The target, a DUF3892 domain-containing protein from Bacillota: MDPNKAIIQSVHYGDGGISAVQFQDGRVVDIANAIAMTEAGLIEDVNTGKNREGQKTLRSYPDGDPSNNLSNLPRF

The starting antibody Fv: VH: QVQLVQSGAEVKKPGASVKVSCKGSGYDFAFHNIHWVRQAPGQRLEWIGEIFPVVATTKYNQKFKGRVTLTVDISASTAYMELSSLRSEDTAVYYCARAPFSPITNTRLDIWGQGTLVTVSS VL: DVVMTQSPLSLPVTPGEPASISCRSSQSLVLSNGDTFLNWYLQKPGQSPQLLIYGASNRDSGVPDRFSGSGSGTDFTLKISRVEAEDVGVYYCMQTLQSQLTFGQGTKVEIK

In silico complex, binder last:
């Protein structure tokens, strides 16, 4: 059993918010793949939510938390 | 060295199905999307779909809706494209291609398989 | 779908001379942050496509510096400063702004 959870180190922003994430091992995935990994339980300390257009997004805490940790990560 | 090696040419009758394999080597197969692209004789390249192997999530060209299925076998580092209900206009060379880990500028198809000719004839 | 239109579709060239290929998209491929979603590929006779340029202007590893890309918005250009015999083949632009990837018609470059 591989307890293989990735940790997001940094984020890239496009026009609609986070468009990609970089993990601590240096690997980068786009936001769609990061959301799919989150829904599969493969990424630490994140969950999914929806933006005002109904599109899935990453969230650091349960929906509605004003202290979004993802916004504090370095940008690349 | 990074390479994608595809299965051999196929000849099929209309209404049949075809399954093309694409074996990756020399890189982290699970974290790179595999795209499928085809080229009918004298036509432009046409995108079929993509799969992210880690969680087997797919996106498909709506033109092929219901006829194409993309799968992976991570332990074999192999991706598969199955196209059903074949028609003569599906005659084409089918390519797999890898997107690298650089998602900021999105999909760079930097490594391509050698192509698989699928001929559909009665 | 984003429609990609190349011109010319056929480009006979004399070795040693420059070549230029145009690609136009039906919508802008450039985000407000500058991210650009246009790539160029070469398919040599009998071969698979190979990546030349990504993000409109970045050469892929190993691509000779005689190849250059430019453009913004909806209009993009691939230039070859001095065409060599090995440059023959079909050149394609491809947009990656939408996950439904679309290619131009191709520009066949051949020696005249």

The site is a set of target strands, including Arg27 to Asp30, beside a helix bearing Asn33, Ala36 and Met37. The heavy chain covers this surface, while light CDR-L1 reaches target His12, Tyr13 and Asp15. Antibody residues are labelled heavy or light, and numbering is sequential along each chain. All structures and effects on binding here are a prediction model's presumably reasonable guesses, and none has been measured.

The first design changes heavy phenylalanine 52 to glutamate and light aspartate 35 to leucine. The ring rests on target Asn33 and Met37, and the aspartate hydrogen bonds to target His12. Predicted affinity falls sharply, with no reliable placement of the antibody. Burying a charge against methionine is probably costly, but either substitution could be responsible.

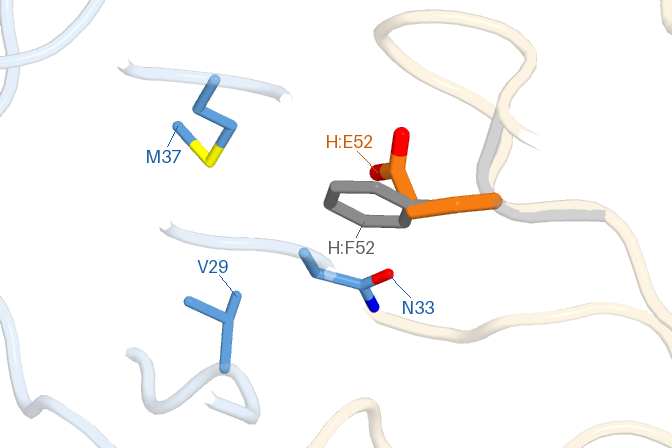
Heavy phenylalanine 52 to glutamate, overlaid on the parent pose near target Val29, Asn33 and Met37, with the old side chain gray, the new one orange and target residues blue. Here and below, any dashes link polar atoms that lie close in one sampled model; the text goes by what most predictions agree on, which may be fewer bonds.

Heavy threonine 57 to asparagine alters a CDR-H2 residue lying against target Ala36. It is predicted to stabilize the complex, and this design becomes the parent sequence. Asparagine keeps that contact and adds a hydrogen bond to target Asn33, probably because its amide reaches farther than a hydroxyl. CDR-H3 also gains packing, with heavy Phe101 meeting target Ala20 and Asp30, and heavy Pro103 meeting target His12.

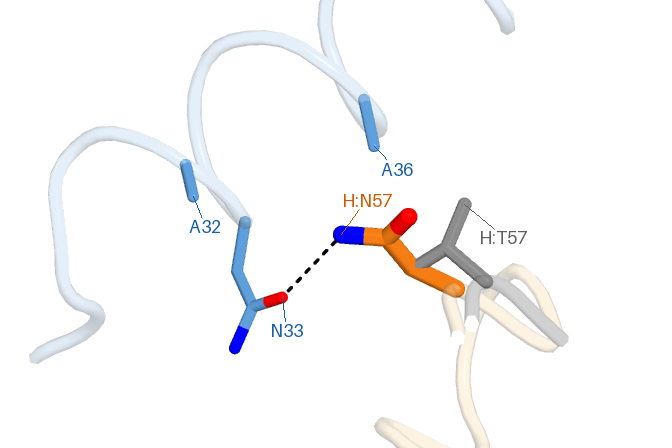
Heavy threonine 57 to asparagine, with target Ala32, Asn33 and Ala36.

Heavy phenylalanine 52 to tyrosine adds a hydroxyl to the ring that now touches target Val29, Asn33 and Met37. The design scores far below the parent sequence. No dependable pose emerges, but the site may lack room or a partner for the hydroxyl.

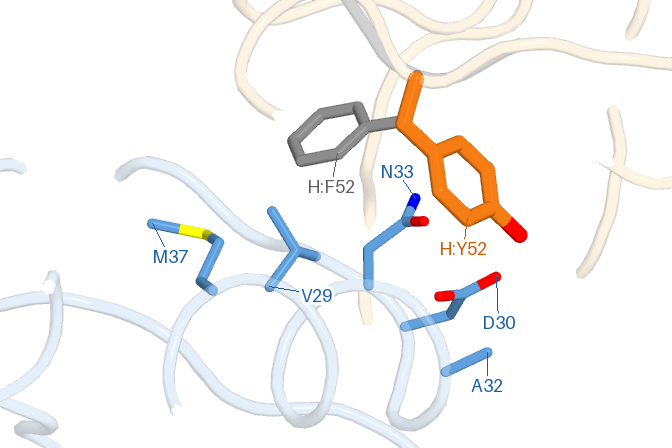
Heavy phenylalanine 52 to tyrosine, overlaid on the parent pose near target Val29, Asp30, Asn33 and Met37.

In CDR-H1, heavy phenylalanine 31 to tryptophan enlarges a ring that sits against target Phe23, Arg27, Val29 and Met37. The result is a large predicted gain, and the substitution is carried forward. The indole touches the same residues, so any advantage presumably comes from covering this largely nonpolar patch more fully.

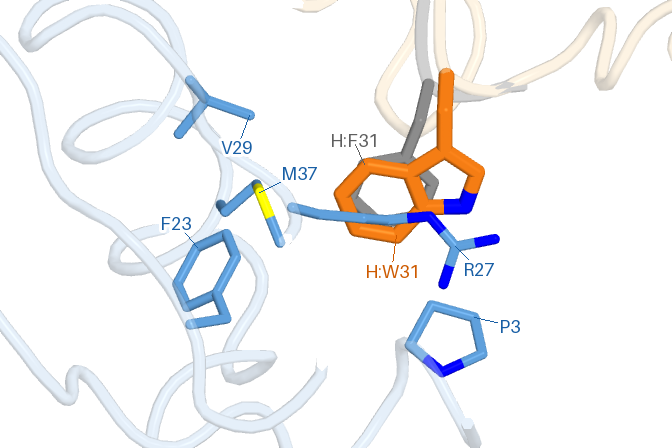
Heavy phenylalanine 31 to tryptophan, with target Phe23, Arg27, Val29 and Met37.

Heavy valine 55 to phenylalanine puts a ring where a small side chain meets target Ala36 and Met37. This is computed to be strongly unfavorable, and the binding mode becomes uncertain. The loop probably lies too close to the helix to accept the bulk.

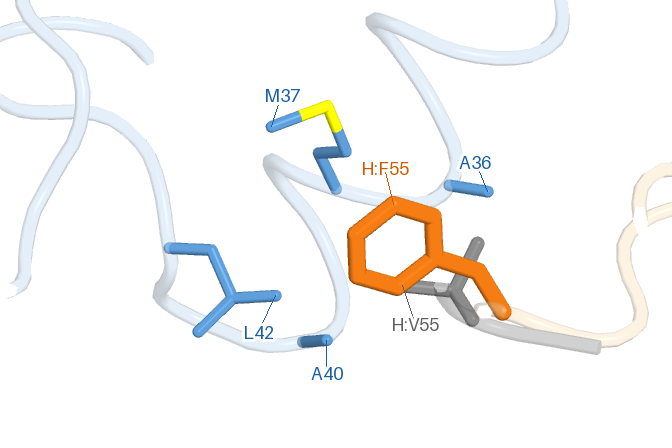
Heavy valine 55 to phenylalanine, with target Ala36, Met37, Ala40 and Leu42.

Heavy tryptophan 31 to methionine swaps the indole on target Phe23, Arg27, Val29 and Met37 for a flexible chain. Predicted affinity falls steeply, and the model cannot settle on a pose. Hydrophobicity alone seems insufficient here without a broad, rigid face.

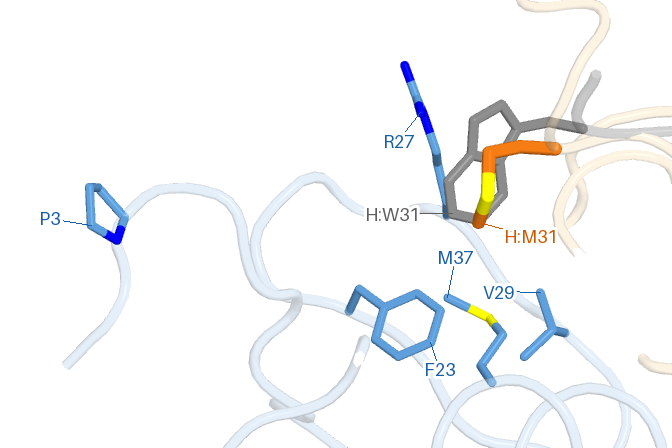
Heavy tryptophan 31 to methionine, with target Phe23, Arg27, Val29 and Met37.

The next design combines heavy valine 54 to leucine with light leucine 31 to aspartate. The valine only grazes target Leu42, while the light-chain leucine lies on target Gly14 and Asp15. The pair scores above the parent sequence, and both are kept. Heavy Leu54 now packs against target Met37 and Leu42, whereas light Asp31 hardly reaches target Asp15 and light Asp35 loses its hydrogen bond to target His12. The added nonpolar packing is a plausible cause, though neither substitution is tested alone.

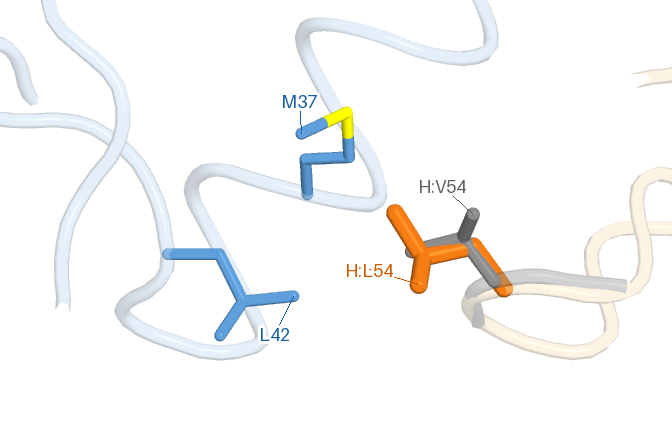
Heavy valine 54 to leucine, with target Met37 and Leu42.

Light aspartate 31 to asparagine neutralizes a side chain at the fringe of target Asp15. Predicted affinity is essentially unchanged, so the aspartate stays. The contact remains marginal, which may be why its charge matters little. Elsewhere, a salt bridge from heavy Lys59 to target Asp30 drops out.

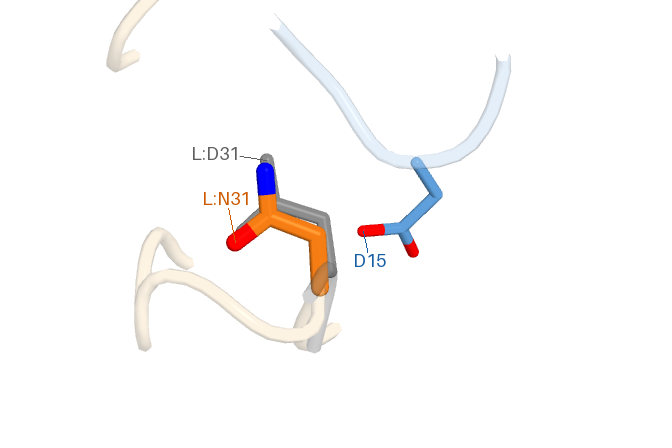
Light aspartate 31 to asparagine, with target Asp15.

Heavy phenylalanine 101 to leucine shrinks the CDR-H3 residue spanning target Ala20, Val28, Val29 and Asp30. The design scores level with the parent sequence and is not adopted. Leucine leans on target Arg27 instead, perhaps making up for the lost packing.

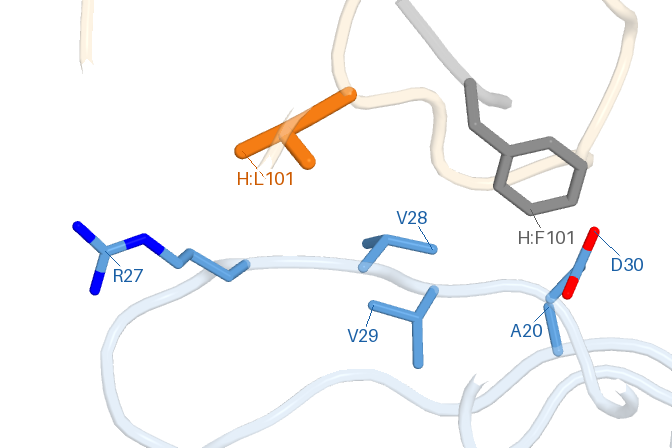
Heavy phenylalanine 101 to leucine, with target Ala20 and Arg27 to Asp30.

Heavy phenylalanine 52 to alanine removes the ring from target Val29, Asn33 and Met37. The predicted loss is large. Alanine scarcely reaches target Asn33, heavy Asn33 loses its hydrogen bond to that same residue, and heavy Leu54 leaves target Leu42. Heavy Glu50 also ends up near the like charge of target Asp30. The ring appears to position its neighbors as well as fill space.

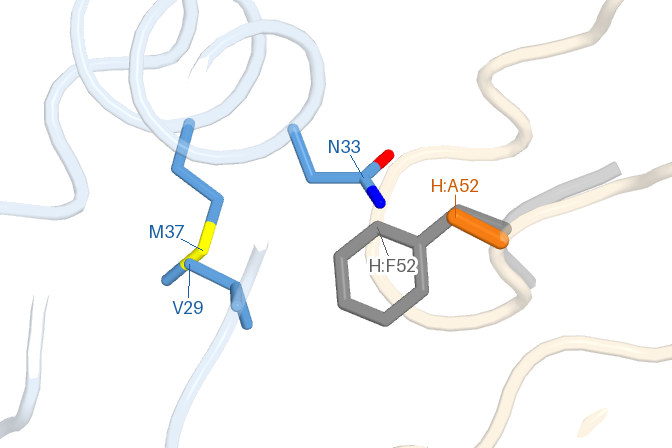
Heavy phenylalanine 52 to alanine, with target Val29, Asn33 and Met37.

Heavy aspartate 28 to threonine comes together with heavy asparagine 33 to tyrosine. The aspartate forms a salt bridge with target Arg27, and the asparagine hydrogen bonds to target Asn33. The pair is predicted to destabilize the complex. Tyrosine hydrogen bonds to target Asp30 and Asn33, but threonine merely brushes target Arg27. Heavy Phe52 also leaves target Met37, heavy Glu50 approaches target Asp30, and light Ser32 loses its backbone hydrogen bond to target Asp15. These costs apparently outweigh the new bonds.

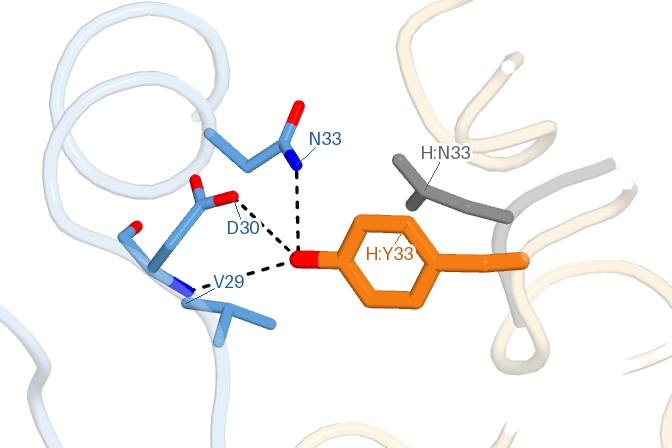
Heavy asparagine 33 to tyrosine, with target Val29, Asp30 and Asn33.

Heavy asparagine 33 to leucine replaces the amide bonded to target Asn33 with a nonpolar group of similar size. Predicted affinity falls. Leucine makes little contact, and although heavy Pro103 picks up target Val28, heavy Glu50 again nears target Asp30 and light Ser32 again loses its backbone bond. A compact polar residue seems to seat the interface best.

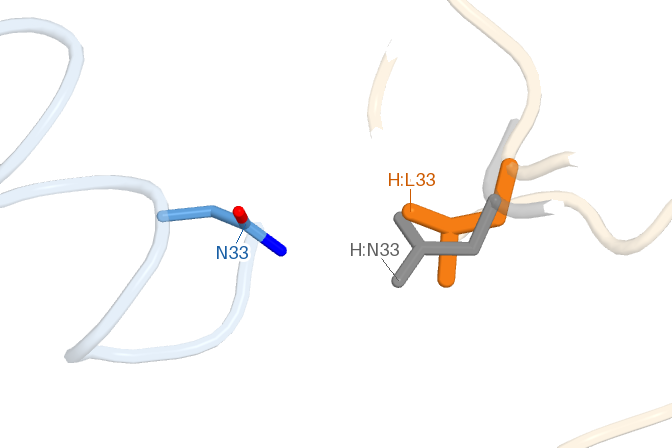
Heavy asparagine 33 to leucine, with target Asn33.

Another design pairs heavy aspartate 28 to threonine with heavy tryptophan 31 to proline, changing both the salt bridge to target Arg27 and the ring over target Phe23, Arg27, Val29 and Met37. It scores far below the parent sequence and has no trustworthy pose. Proline removes the aromatic face and may distort CDR-H1, though its share cannot be separated from the threonine's.

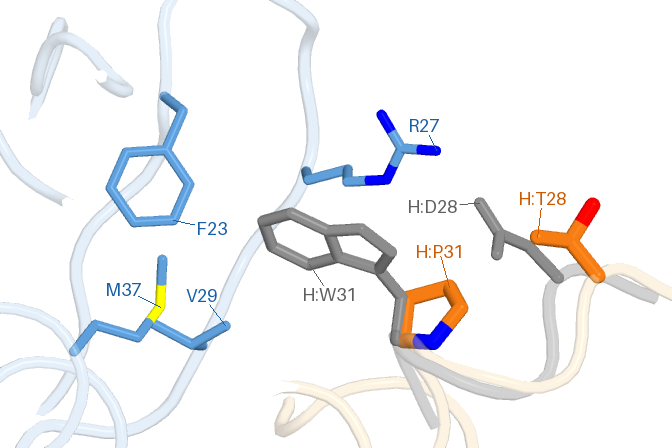
Heavy tryptophan 31 to proline and aspartate 28 to threonine, overlaid on the parent pose near target Phe23, Arg27, Val29 and Met37.

Heavy tryptophan 31 to phenylalanine returns the original ring to the patch of target Phe23, Arg27, Val29 and Met37. This is computed to be about neutral, and tryptophan stays. Phenylalanine keeps all those contacts except Met37. The contacts do not explain why tryptophan's large earlier advantage disappears, although heavy Leu54, which now also covers target Met37, may compensate.

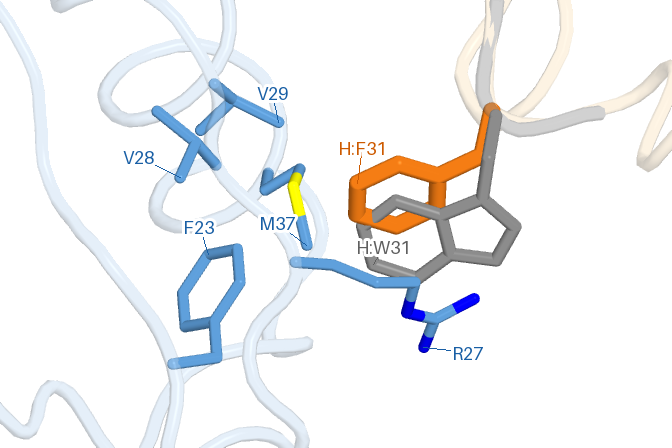
Heavy tryptophan 31 to phenylalanine, with target Phe23, Arg27, Val29 and Met37.

Heavy tryptophan 31 to aspartate offers that same patch a carboxylate in place of the indole. The result is a large predicted loss. Aspartate forms a salt bridge with target Arg27, but heavy Asp28 loses its own, and the packing on target Phe23, Val29 and Met37 is gone. The design seems to give up nonpolar contact only to trade one ion pair for another.

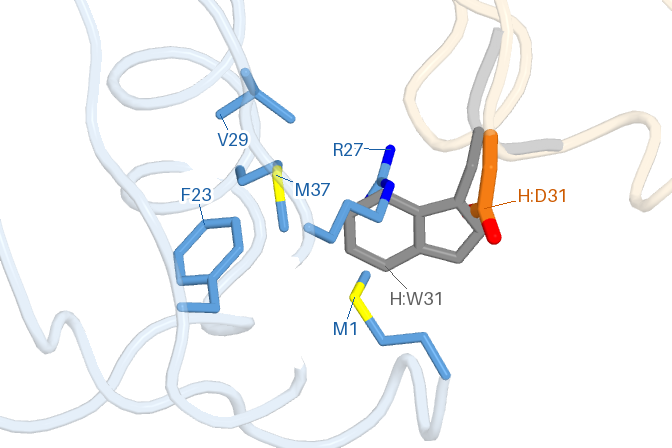
Heavy tryptophan 31 to aspartate, with target Phe23, Arg27, Val29 and Met37.

Heavy phenylalanine 52 to isoleucine puts a branched aliphatic group where the ring meets target Val29, Asn33 and Met37. It is predicted to destabilize the complex severely, leaving the pose unresolved. Taken with tyrosine and alanine, this suggests a need for phenylalanine's particular shape.

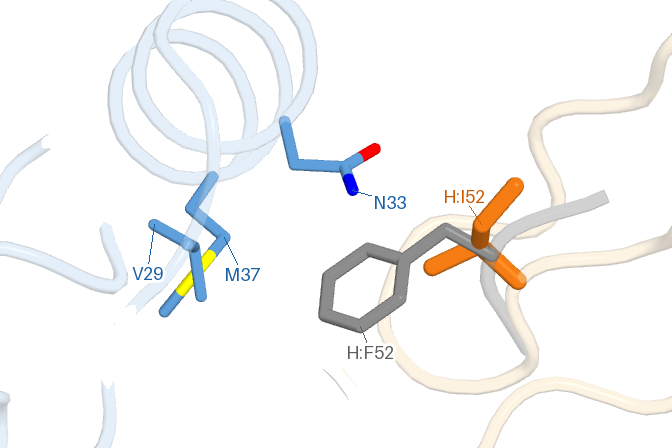
Heavy phenylalanine 52 to isoleucine, overlaid on the parent pose near target Val29, Asn33 and Met37.

Heavy asparagine 57 to histidine changes the residue that hydrogen bonds to target Asn33 and touches target Ala36. Predicted affinity holds steady, and asparagine is retained. Histidine keeps the packing but not the hydrogen bond, and the heavy Lys59 salt bridge also lapses. The hydrogen bond alone may therefore not explain asparagine's advantage over threonine.

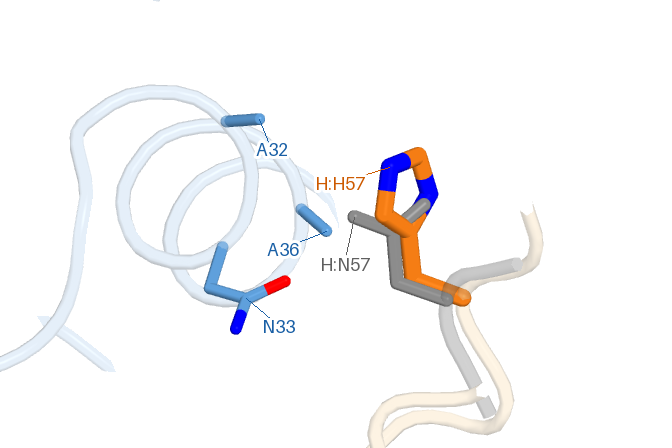
Heavy asparagine 57 to histidine, with target Ala32, Asn33 and Ala36.

Heavy lysine 59 to valine removes the charge paired with target Asp30. The design scores about the same as the parent sequence, which is kept. Valine makes no consistent target contact, so the salt bridge probably contributes little, as is common for ion pairs exposed to water.

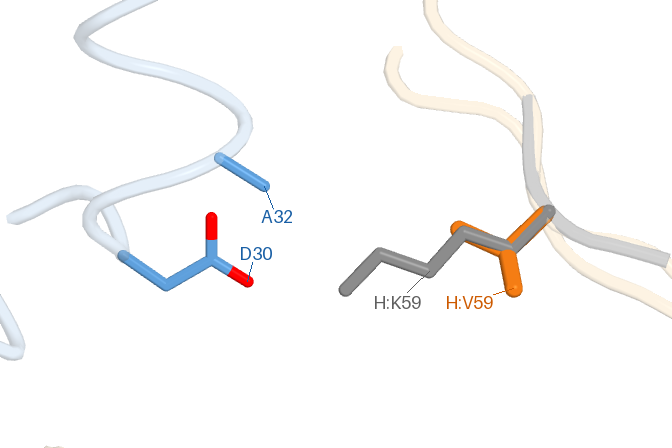
Heavy lysine 59 to valine, with target Asp30 and Ala32.

The best design overall: VH: QVQLVQSGAEVKKPGASVKVSCKGSGYDFAWHNIHWVRQAPGQRLEWIGEIFPLVANTKYNQKFKGRVTLTVDISASTAYMELSSLRSEDTAVYYCARAPFSPITNTRLDIWGQGTLVTVSS VL: DVVMTQSPLSLPVTPGEPASISCRSSQSLVDSNGDTFLNWYLQKPGQSPQLLIYGASNRDSGVPDRFSGSGSGTDFTLKISRVEAEDVGVYYCMQTLQSQLTFGQGTKVEIK

It carries heavy Trp31, Leu54 and Asn57 with light Asp31, scores far above the start, and has a confidently predicted interface.

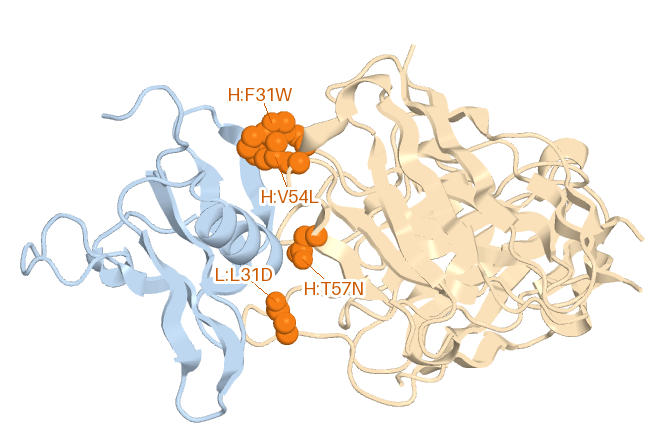
The final complex, with the target pale blue, the antibody pale orange and side chains that differ from the start as orange spheres.

The predictions favor a binder that covers target Val29 and Met37 with two aromatic rings: phenylalanine specifically at heavy 52, and tryptophan at heavy 31, where phenylalanine does as well in the final background. Around them, they favor a small valine at heavy 55, asparagine at heavy 33 facing target Asn33, and asparagine or histidine at heavy 57. Heavy Leu54 against target Leu42 and heavy Asp28 against target Arg27 look useful, though both are tested only in paired substitutions. Heavy 59, heavy 101 and light 31 tolerate the alternatives tried. The changes to avoid are nonaromatic or charged residues at heavy 31 and 52, added bulk at heavy 52 or 55, and probably any shift that brings heavy Glu50 close to target Asp30.